Client: The target is the STIV orfB116 family protein from Metallosphaera sp.

Target sequence: MTTYVSNSFSLGMIPSGGLLSVVPITKDDFCSAITDGKSIIGHPATAQVLTTMCQKEVKVNRQAVTLQKGDIVVVAQVLTRLDEGKVLSAEEVKQLVEQGKLTFMKVTLL

Starting minibinder: SESLADRLIRLLDELIDLDASSRRAREILREAGRAVREIRREYPGKRIILAHVFGGKSHAEDGLFDLLERASESDDDEIIEELKRRVARVMRGQ

Folding the sequences together gives this model.
């Protein structure tokens, strides 16, 4: 069983078919998963926002993954454009979460 | 041994090819209904989505667990045929 940290979930991540459990999670739940999770985030601006939010390093590690049963993906969905070259403050990131422009979910392959 | 999820998927795949009124279809629906209840007990309050990748394209259907439970408790062939259509759409690209 592996926990991945991602900025997206794609059905291409499952082998050929399966049942997925999907649940919204809080910011705190997402940040707790980073400690032992494997980052597959490929976008540096996203990784920086999540690092600021969680006060834990989120690495850039673009990687194609095929899930195995029991694997978990914690997803941070950024629903707004992130400007390249801008480093958002902790307050600006907090506002994204409060405005619903940064949301989180947990996907499990059963 | 076979997980609950794999058993359910196997049962649904067989169901697609069966006449809704057949004895085997009814057996499958009873067994699938039990699997649904066990999965819901293990994952309380969570959305369960049947997903499949077919021919390089992705398919997913939300709400199948409610429909499956109704079909497992019903003599109405129309409910069973609706279940079959939705499962076939995901698993067969139909």
């Amino acid at each position: 069983m592996t926990t991945y940290v991602s900025n997206s979930f794609s059905l291409g991540m499952i082998p050929s078919g399966g049942l997925l459990s999907v649940v919204p999670i809080t910011k705190d739940d997402f940040c707790s998963a980073i400690t032992d999770g494997k980052s597959i985030i490929g976008h540096p601006a996203t990784a920086q926002v999540l690092t600021t939010m969680c006060q834990k390093e989120v690495k850039v590690n673009r990687q194609a993954v095929t899930l195995q049963k029991g694997d978990i993906v914690v997803v941070a969905q950024v629903l707004t454009r992130l400007d390249e070259g801008k480093v958002l403050s902790a307050e600006e990131v907090k506002q994204l979460v409060e405005q619903g422009k940064l949301t989180f979910m947990k996907v499990t392959l059963l | 041994s076979e997980s609950l999820a794999d058993r359910l998927i196997r049962l649904l795949d067989e169901l697609i090819d069966l006449d809704a009124s057949s004895r085997r279809a009814r057996e499958i629906l009873r067994e699938a209904g039990r699997a649904v209840r066990e999965i819901r007990r293990e994952y309380p309050g969570k959305r369960i989505i049947l997903a499949h990748v077919f021919g390089g394209k992705s398919h997913a259907e939300d709400g199948l667990f409610d429909l499956l439970e109704r079909a497992s408790e019903s003599d109405d062939d129309e409910i069973i045929e609706e279940l079959k259509r939705r499962v076939a759409r995901v698993m067969r690209g139909q």

Consultant: Every structure and outcome here is computed rather than measured, from predicted complexes assessed at their interface.

Client: With the starting design as the template, does binding survive I9R intact?

Consultant: No, it is predicted to weaken. Ile9, in the binder's first helix, rests on target Gly18 and Leu19, and the mutant has no reliable bound position. A long, charged arginine probably suits that nonpolar patch poorly.

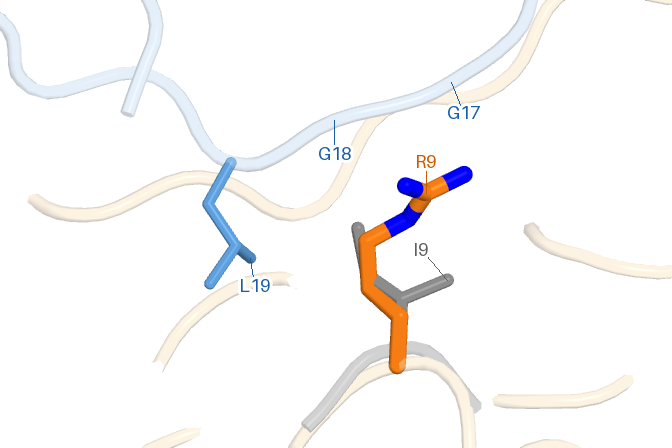
I9R beside target Gly17, Gly18 and Leu19, with the old side chain gray, the new one orange and the target blue. The close-ups each come from a single predicted structure, whose polar contacts are dashed; the text counts only contacts that most of the models share.

Client: How is the thermodynamic favourability of binding affected by Y43P?

Consultant: It is predicted to go down. Tyr43, in a binder loop, lies against target Leu110, while the mutant's placement is uncertain. Proline removes the aromatic ring and constrains the backbone, and either could matter.

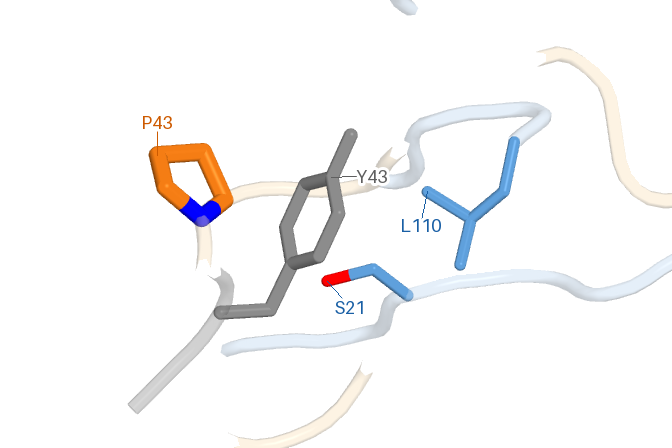
Y43P laid onto the template's pose, near target Ser21 and Leu110.

Client: Does L50A do anything to binding at all?

Consultant: Yes, it weakens predicted binding. Leu50, on the binder's first strand, meets target Leu19. The mutant does not dock convincingly, perhaps because alanine is too short to cover that leucine.

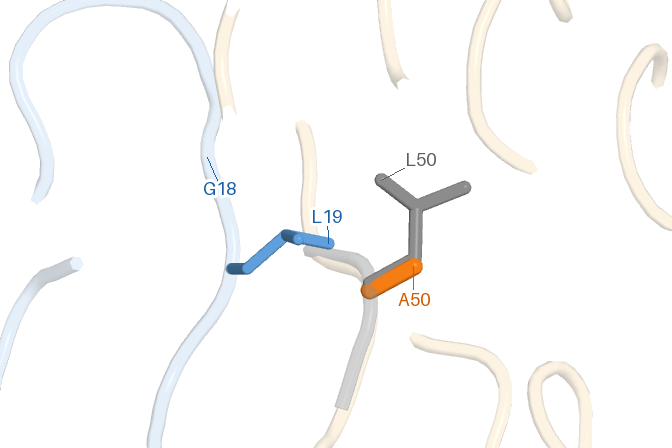
L50A near target Gly18 and Leu19.

Client: Does binding survive E61D intact?

Consultant: Yes, intact in the prediction. Neither acidic residue makes lasting target contact from this spot on the binder's second strand, so length probably matters little. The template keeps Glu61.

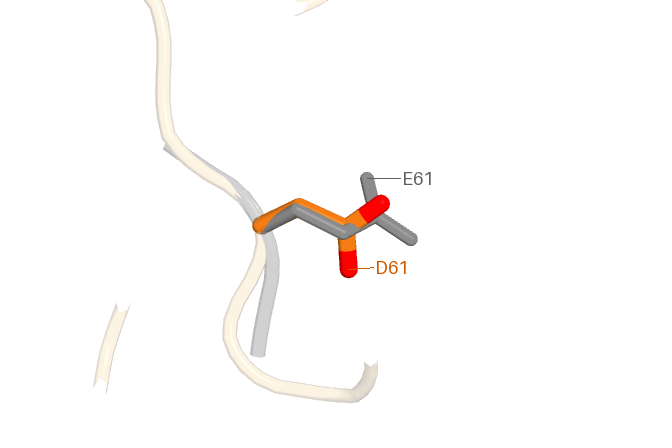
E61D, with no target residue close enough to draw.

Client: How does R47G/A51V affect the favourability of binding?

Consultant: It is essentially unaffected in the model, so neither substitution is kept. Both first-strand positions retain their backbone hydrogen bonds, 47 with target Val22 and 51 with target Gly18. Valine adds target Ile14 to alanine's contacts with Leu11 and Leu20, and binder Val53 gains packing against target Ser16. However, binder His52 loses its hydrogen bond and packing with that serine, and binder Ile48 leaves target Leu110. Gains and losses may cancel.

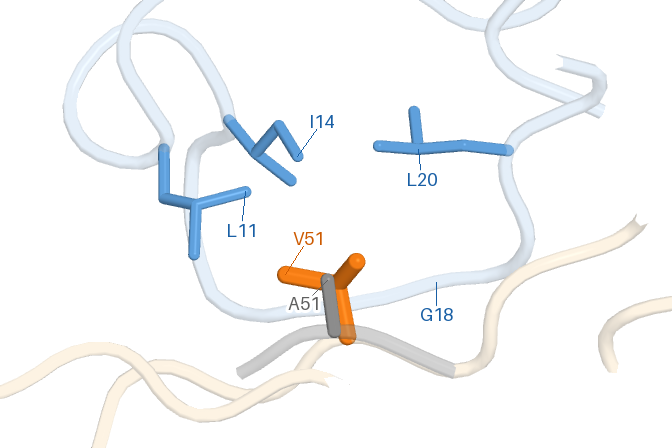
A51V among target Leu11, Ile14, Gly18 and Leu20.

Client: Does L8G/I49V do anything to binding?

Consultant: Yes, predicted binding weakens, with no dependable arrangement. In the template, binder Leu8 only grazes target Leu19, and binder Ile49 pairs its backbone with target Leu20. Glycine might destabilise the first helix, but the substitutions' effects cannot be separated.

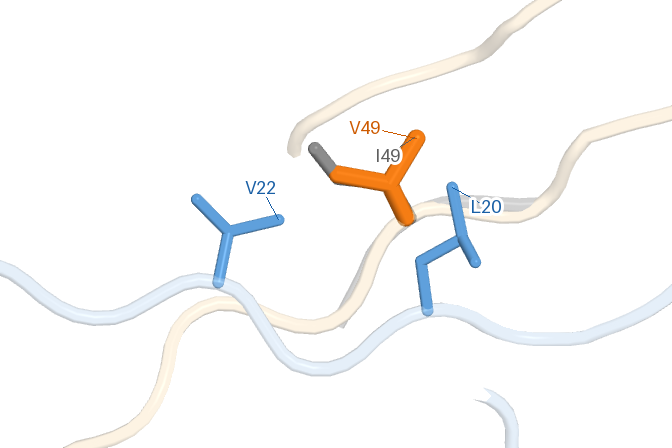
I49V near target Leu20 and Val22.

Client: Does binding survive Y43K intact?

Consultant: No, it is expected to weaken, and the mutant cannot be placed reliably. Since flexible lysine and rigid proline both fall short, the binder's tyrosine ring against target Leu110 is probably what they are missing.

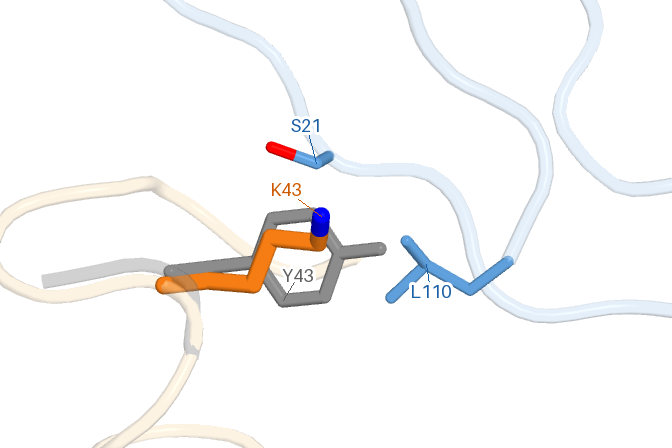
Y43K near target Ser21 and Leu110.

Client: What happens to the favourability of binding with S3I?

Consultant: It goes down in the prediction. Ser3, in a loop at the binder's start, merely brushes target Lys69, yet the mutant's docking is uncertain. That faint contact does not explain the result.

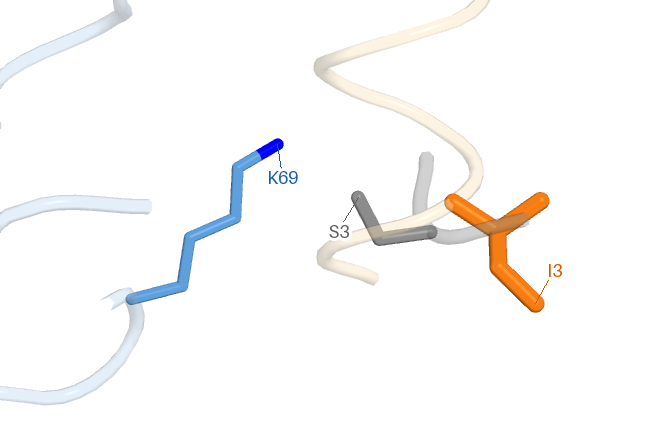
S3I near target Lys69.

Client: Does I39W/R47A change binding at all?

Consultant: Yes, it weakens modelled binding and leaves the complex ill defined. Ile39, in the binder's second helix, skims target Leu19 and Leu110, while binder Arg47 bonds through its backbone to target Val22. Position 47 accepts glycine alongside A51V, so I suspect the bulky tryptophan, though it is not tested alone.

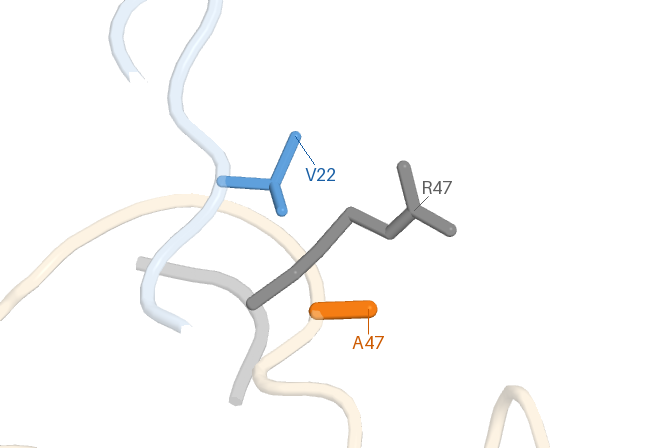
R47A beside target Val22.

Client: Does binding come through H52L intact?

Consultant: No, it is predicted to weaken. His52, on the binder's first strand, touches target Ser16 and Gly17 and hydrogen-bonds to the serine's backbone. The mutant finds no convincing fit, possibly because leucine is too greasy for this polar spot.

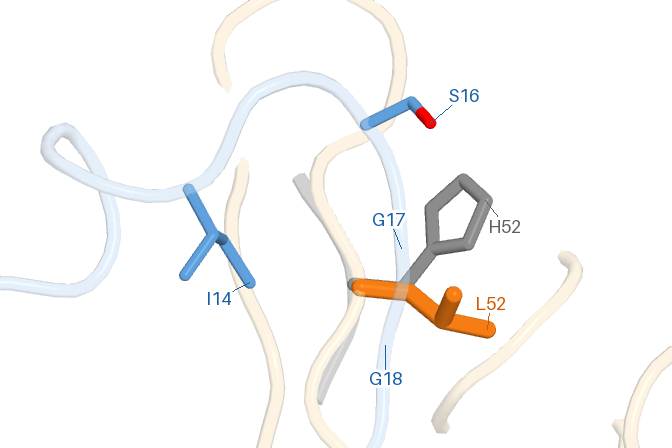
H52L near target Ile14, Ser16, Gly17 and Gly18.

Client: How is the favourability of binding affected by A5H/I48S?

Consultant: The computed favourability falls, and the bound geometry is unclear. Binder Ala5, on the first helix, and Ile48, on the first strand, both contact target Leu19 and Leu110, with the isoleucine also reaching target Ser21. Histidine may crowd this patch, serine may leave it uncovered, or both.

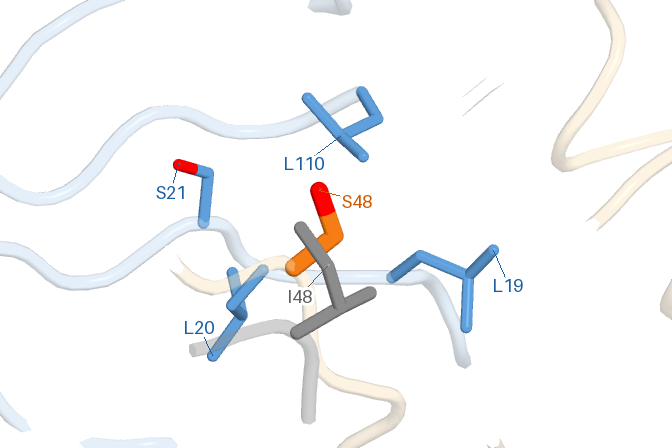
I48S laid onto the template's pose, near target Leu19, Leu20, Ser21 and Leu110.

Client: Does I49D have any effect on binding?

Consultant: Yes, it weakens predicted binding, with no trustworthy placement. Binder Ile49 bonds to target Leu20 through its backbone, which aspartate could also do in principle. Aspartate is a poor strand former, though, and may unsettle the pairing.

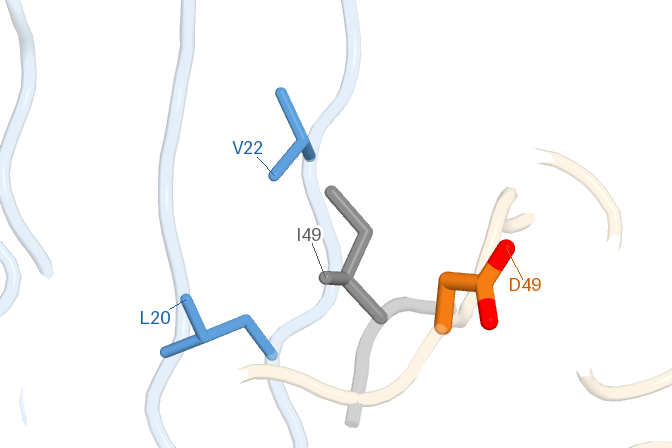
I49D near target Leu20 and Val22.

Client: Does binding survive V53N intact?

Consultant: Yes, and it is predicted to improve greatly. Like valine, asparagine on the binder's first strand contacts target Leu11 and Ile14 and pairs backbones with Ser16. It adds packing against target Gly12 and hydrogen bonds to the backbones of Gly12 and Ile14. Satisfying those polar groups probably outweighs the loss of binder His52's hydrogen bond to target Ser16. This mutant becomes the template.

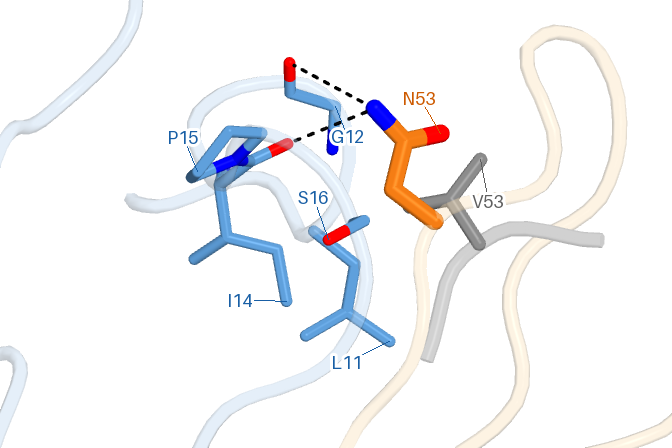
V53N among target Leu11, Gly12, Ile14, Pro15 and Ser16.

Client: How does the favourability of binding respond to A51Y/N53H?

Consultant: It drops sharply in the prediction, so the template stands. Binder Tyr51 keeps the backbone bond to target Gly18, spreads over Ile14 and Ser16 through Leu20, and bonds to Pro15's backbone. Binder His53 still pairs with target Ser16, but bonds to the backbones of Leu11 and Pro15 instead of Gly12 and Ile14. Losing asparagine's bonds or accommodating two rings may cost more than the new contacts return.

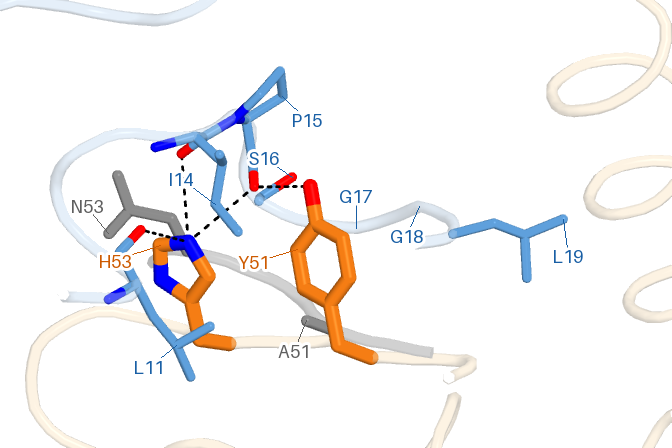
A51Y/N53H near target Leu11 and Ile14 through Leu19.

Client: Does F65M do anything to binding at all?

Consultant: Yes, it strengthens predicted binding and joins the template. Phe65, in the binder's third helix, presses on target Leu19, whereas methionine hardly reaches it. Binder Tyr43 meanwhile gains contact with target Ser21. A more flexible side chain may let the interface settle, but the contacts give no clear explanation.

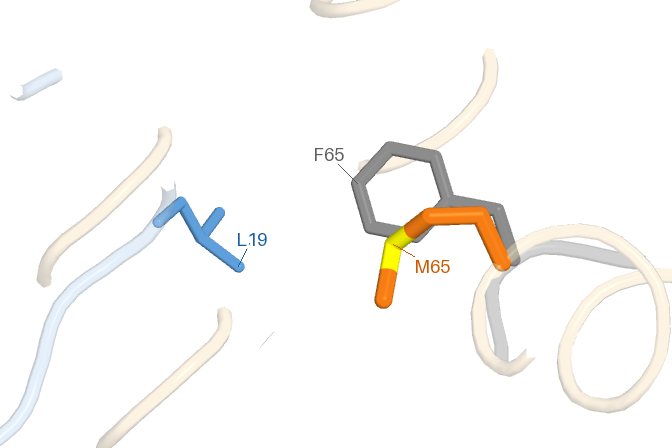
F65M near target Leu19.

Client: Does binding survive R47Q intact?

Consultant: Yes, it is modelled as about the same, and the template keeps Arg47. Glutamine preserves the bond to target Val22, as expected for a contact made by the backbone.

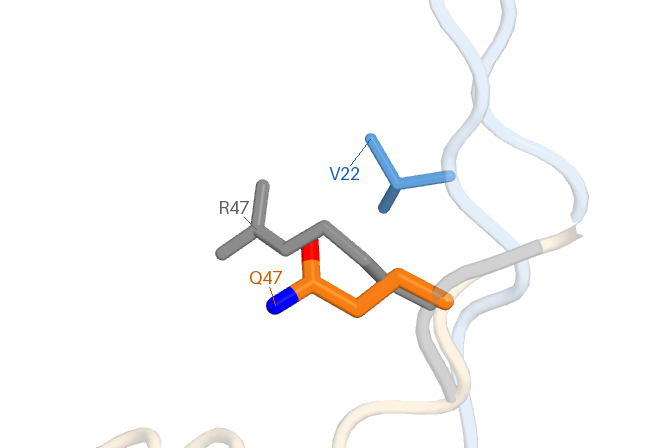
R47Q beside target Val22.

Client: How is the thermodynamic favourability of binding affected by K46H/M91L?

Consultant: It is predicted to go up, and both substitutions enter the template. Lys46, in a binder loop, touches target Val23 but sits near the like-charged target Lys106. Histidine keeps the valine contact, likely eases the repulsion and hydrogen-bonds to target Ser21, although binder Ile48 loses target Leu110. Position 91, in the binder's fourth helix, has no persistent target contact either way. His46 is the more plausible cause, but no mutant isolates it.

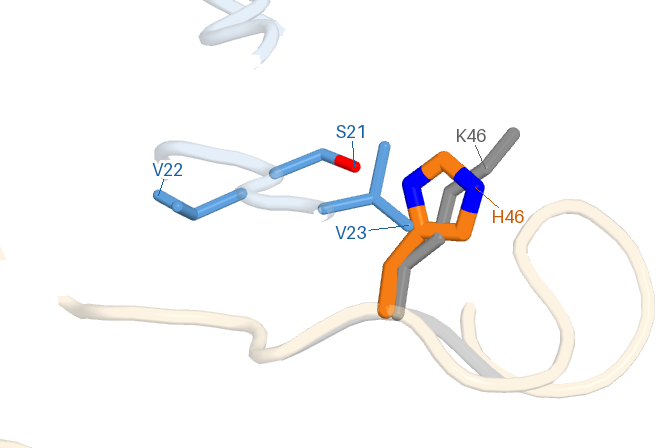
K46H near target Ser21, Val22 and Val23.

Client: Does H52S do anything to binding?

Consultant: Not really, it is predicted to be neutral, so the template keeps His52. Serine trades histidine's packing on target Ser16 and Gly17 for glancing contact with those residues, Leu11 and Ile14, while binder Ala51 gains contact with target Leu20. Given the leucine result, polarity may matter more than size here, though the templates differ.

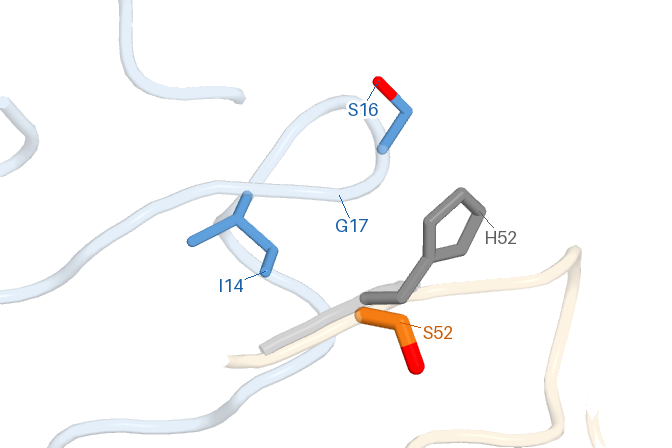
H52S near target Ile14, Ser16 and Gly17.

Client: Which design comes out best overall?

Consultant: The one carrying K46H/V53N/F65M/M91L. It has a confidently modelled interface and far better predicted binding than the start.

Final sequence: SESLADRLIRLLDELIDLDASSRRAREILREAGRAVREIRREYPGHRIILAHNFGGKSHAEDGLMDLLERASESDDDEIIEELKRRVARVLRGQ

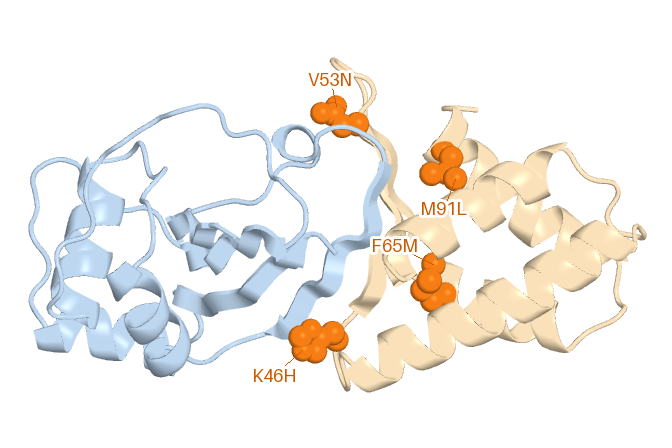
The final complex, with the target pale blue, the binder pale orange and the side chains changed by K46H/V53N/F65M/M91L as orange spheres.

Client: So what does this target want from a binder?

Consultant: The predictions favour a strand that pairs binder positions 47, 49, 51 and 53 with the backbone of target Val22, Leu20, Gly18 and Ser16. Position 47 seems tolerant, 49 does best as isoleucine among those tried, and 51 is probably best kept small. The clearest gain is asparagine at 53, reaching the backbone of target Gly12 and Ile14.

They also favour nonpolar cover for target Leu19 and Leu110, supplied by binder Ala5, Ile9, Leu50 and the ring of Tyr43, with Ile48 alongside. On the binder, methionine does better than phenylalanine at 65, a polar residue appears to suit 52, and a largely uncharged hydrogen-bonding residue may suit 46.

They argue against charging or shrinking that nonpolar cover, putting aspartate at 49, or placing rings at 51 and 53 together, and more tentatively against positive charge near target Lys106.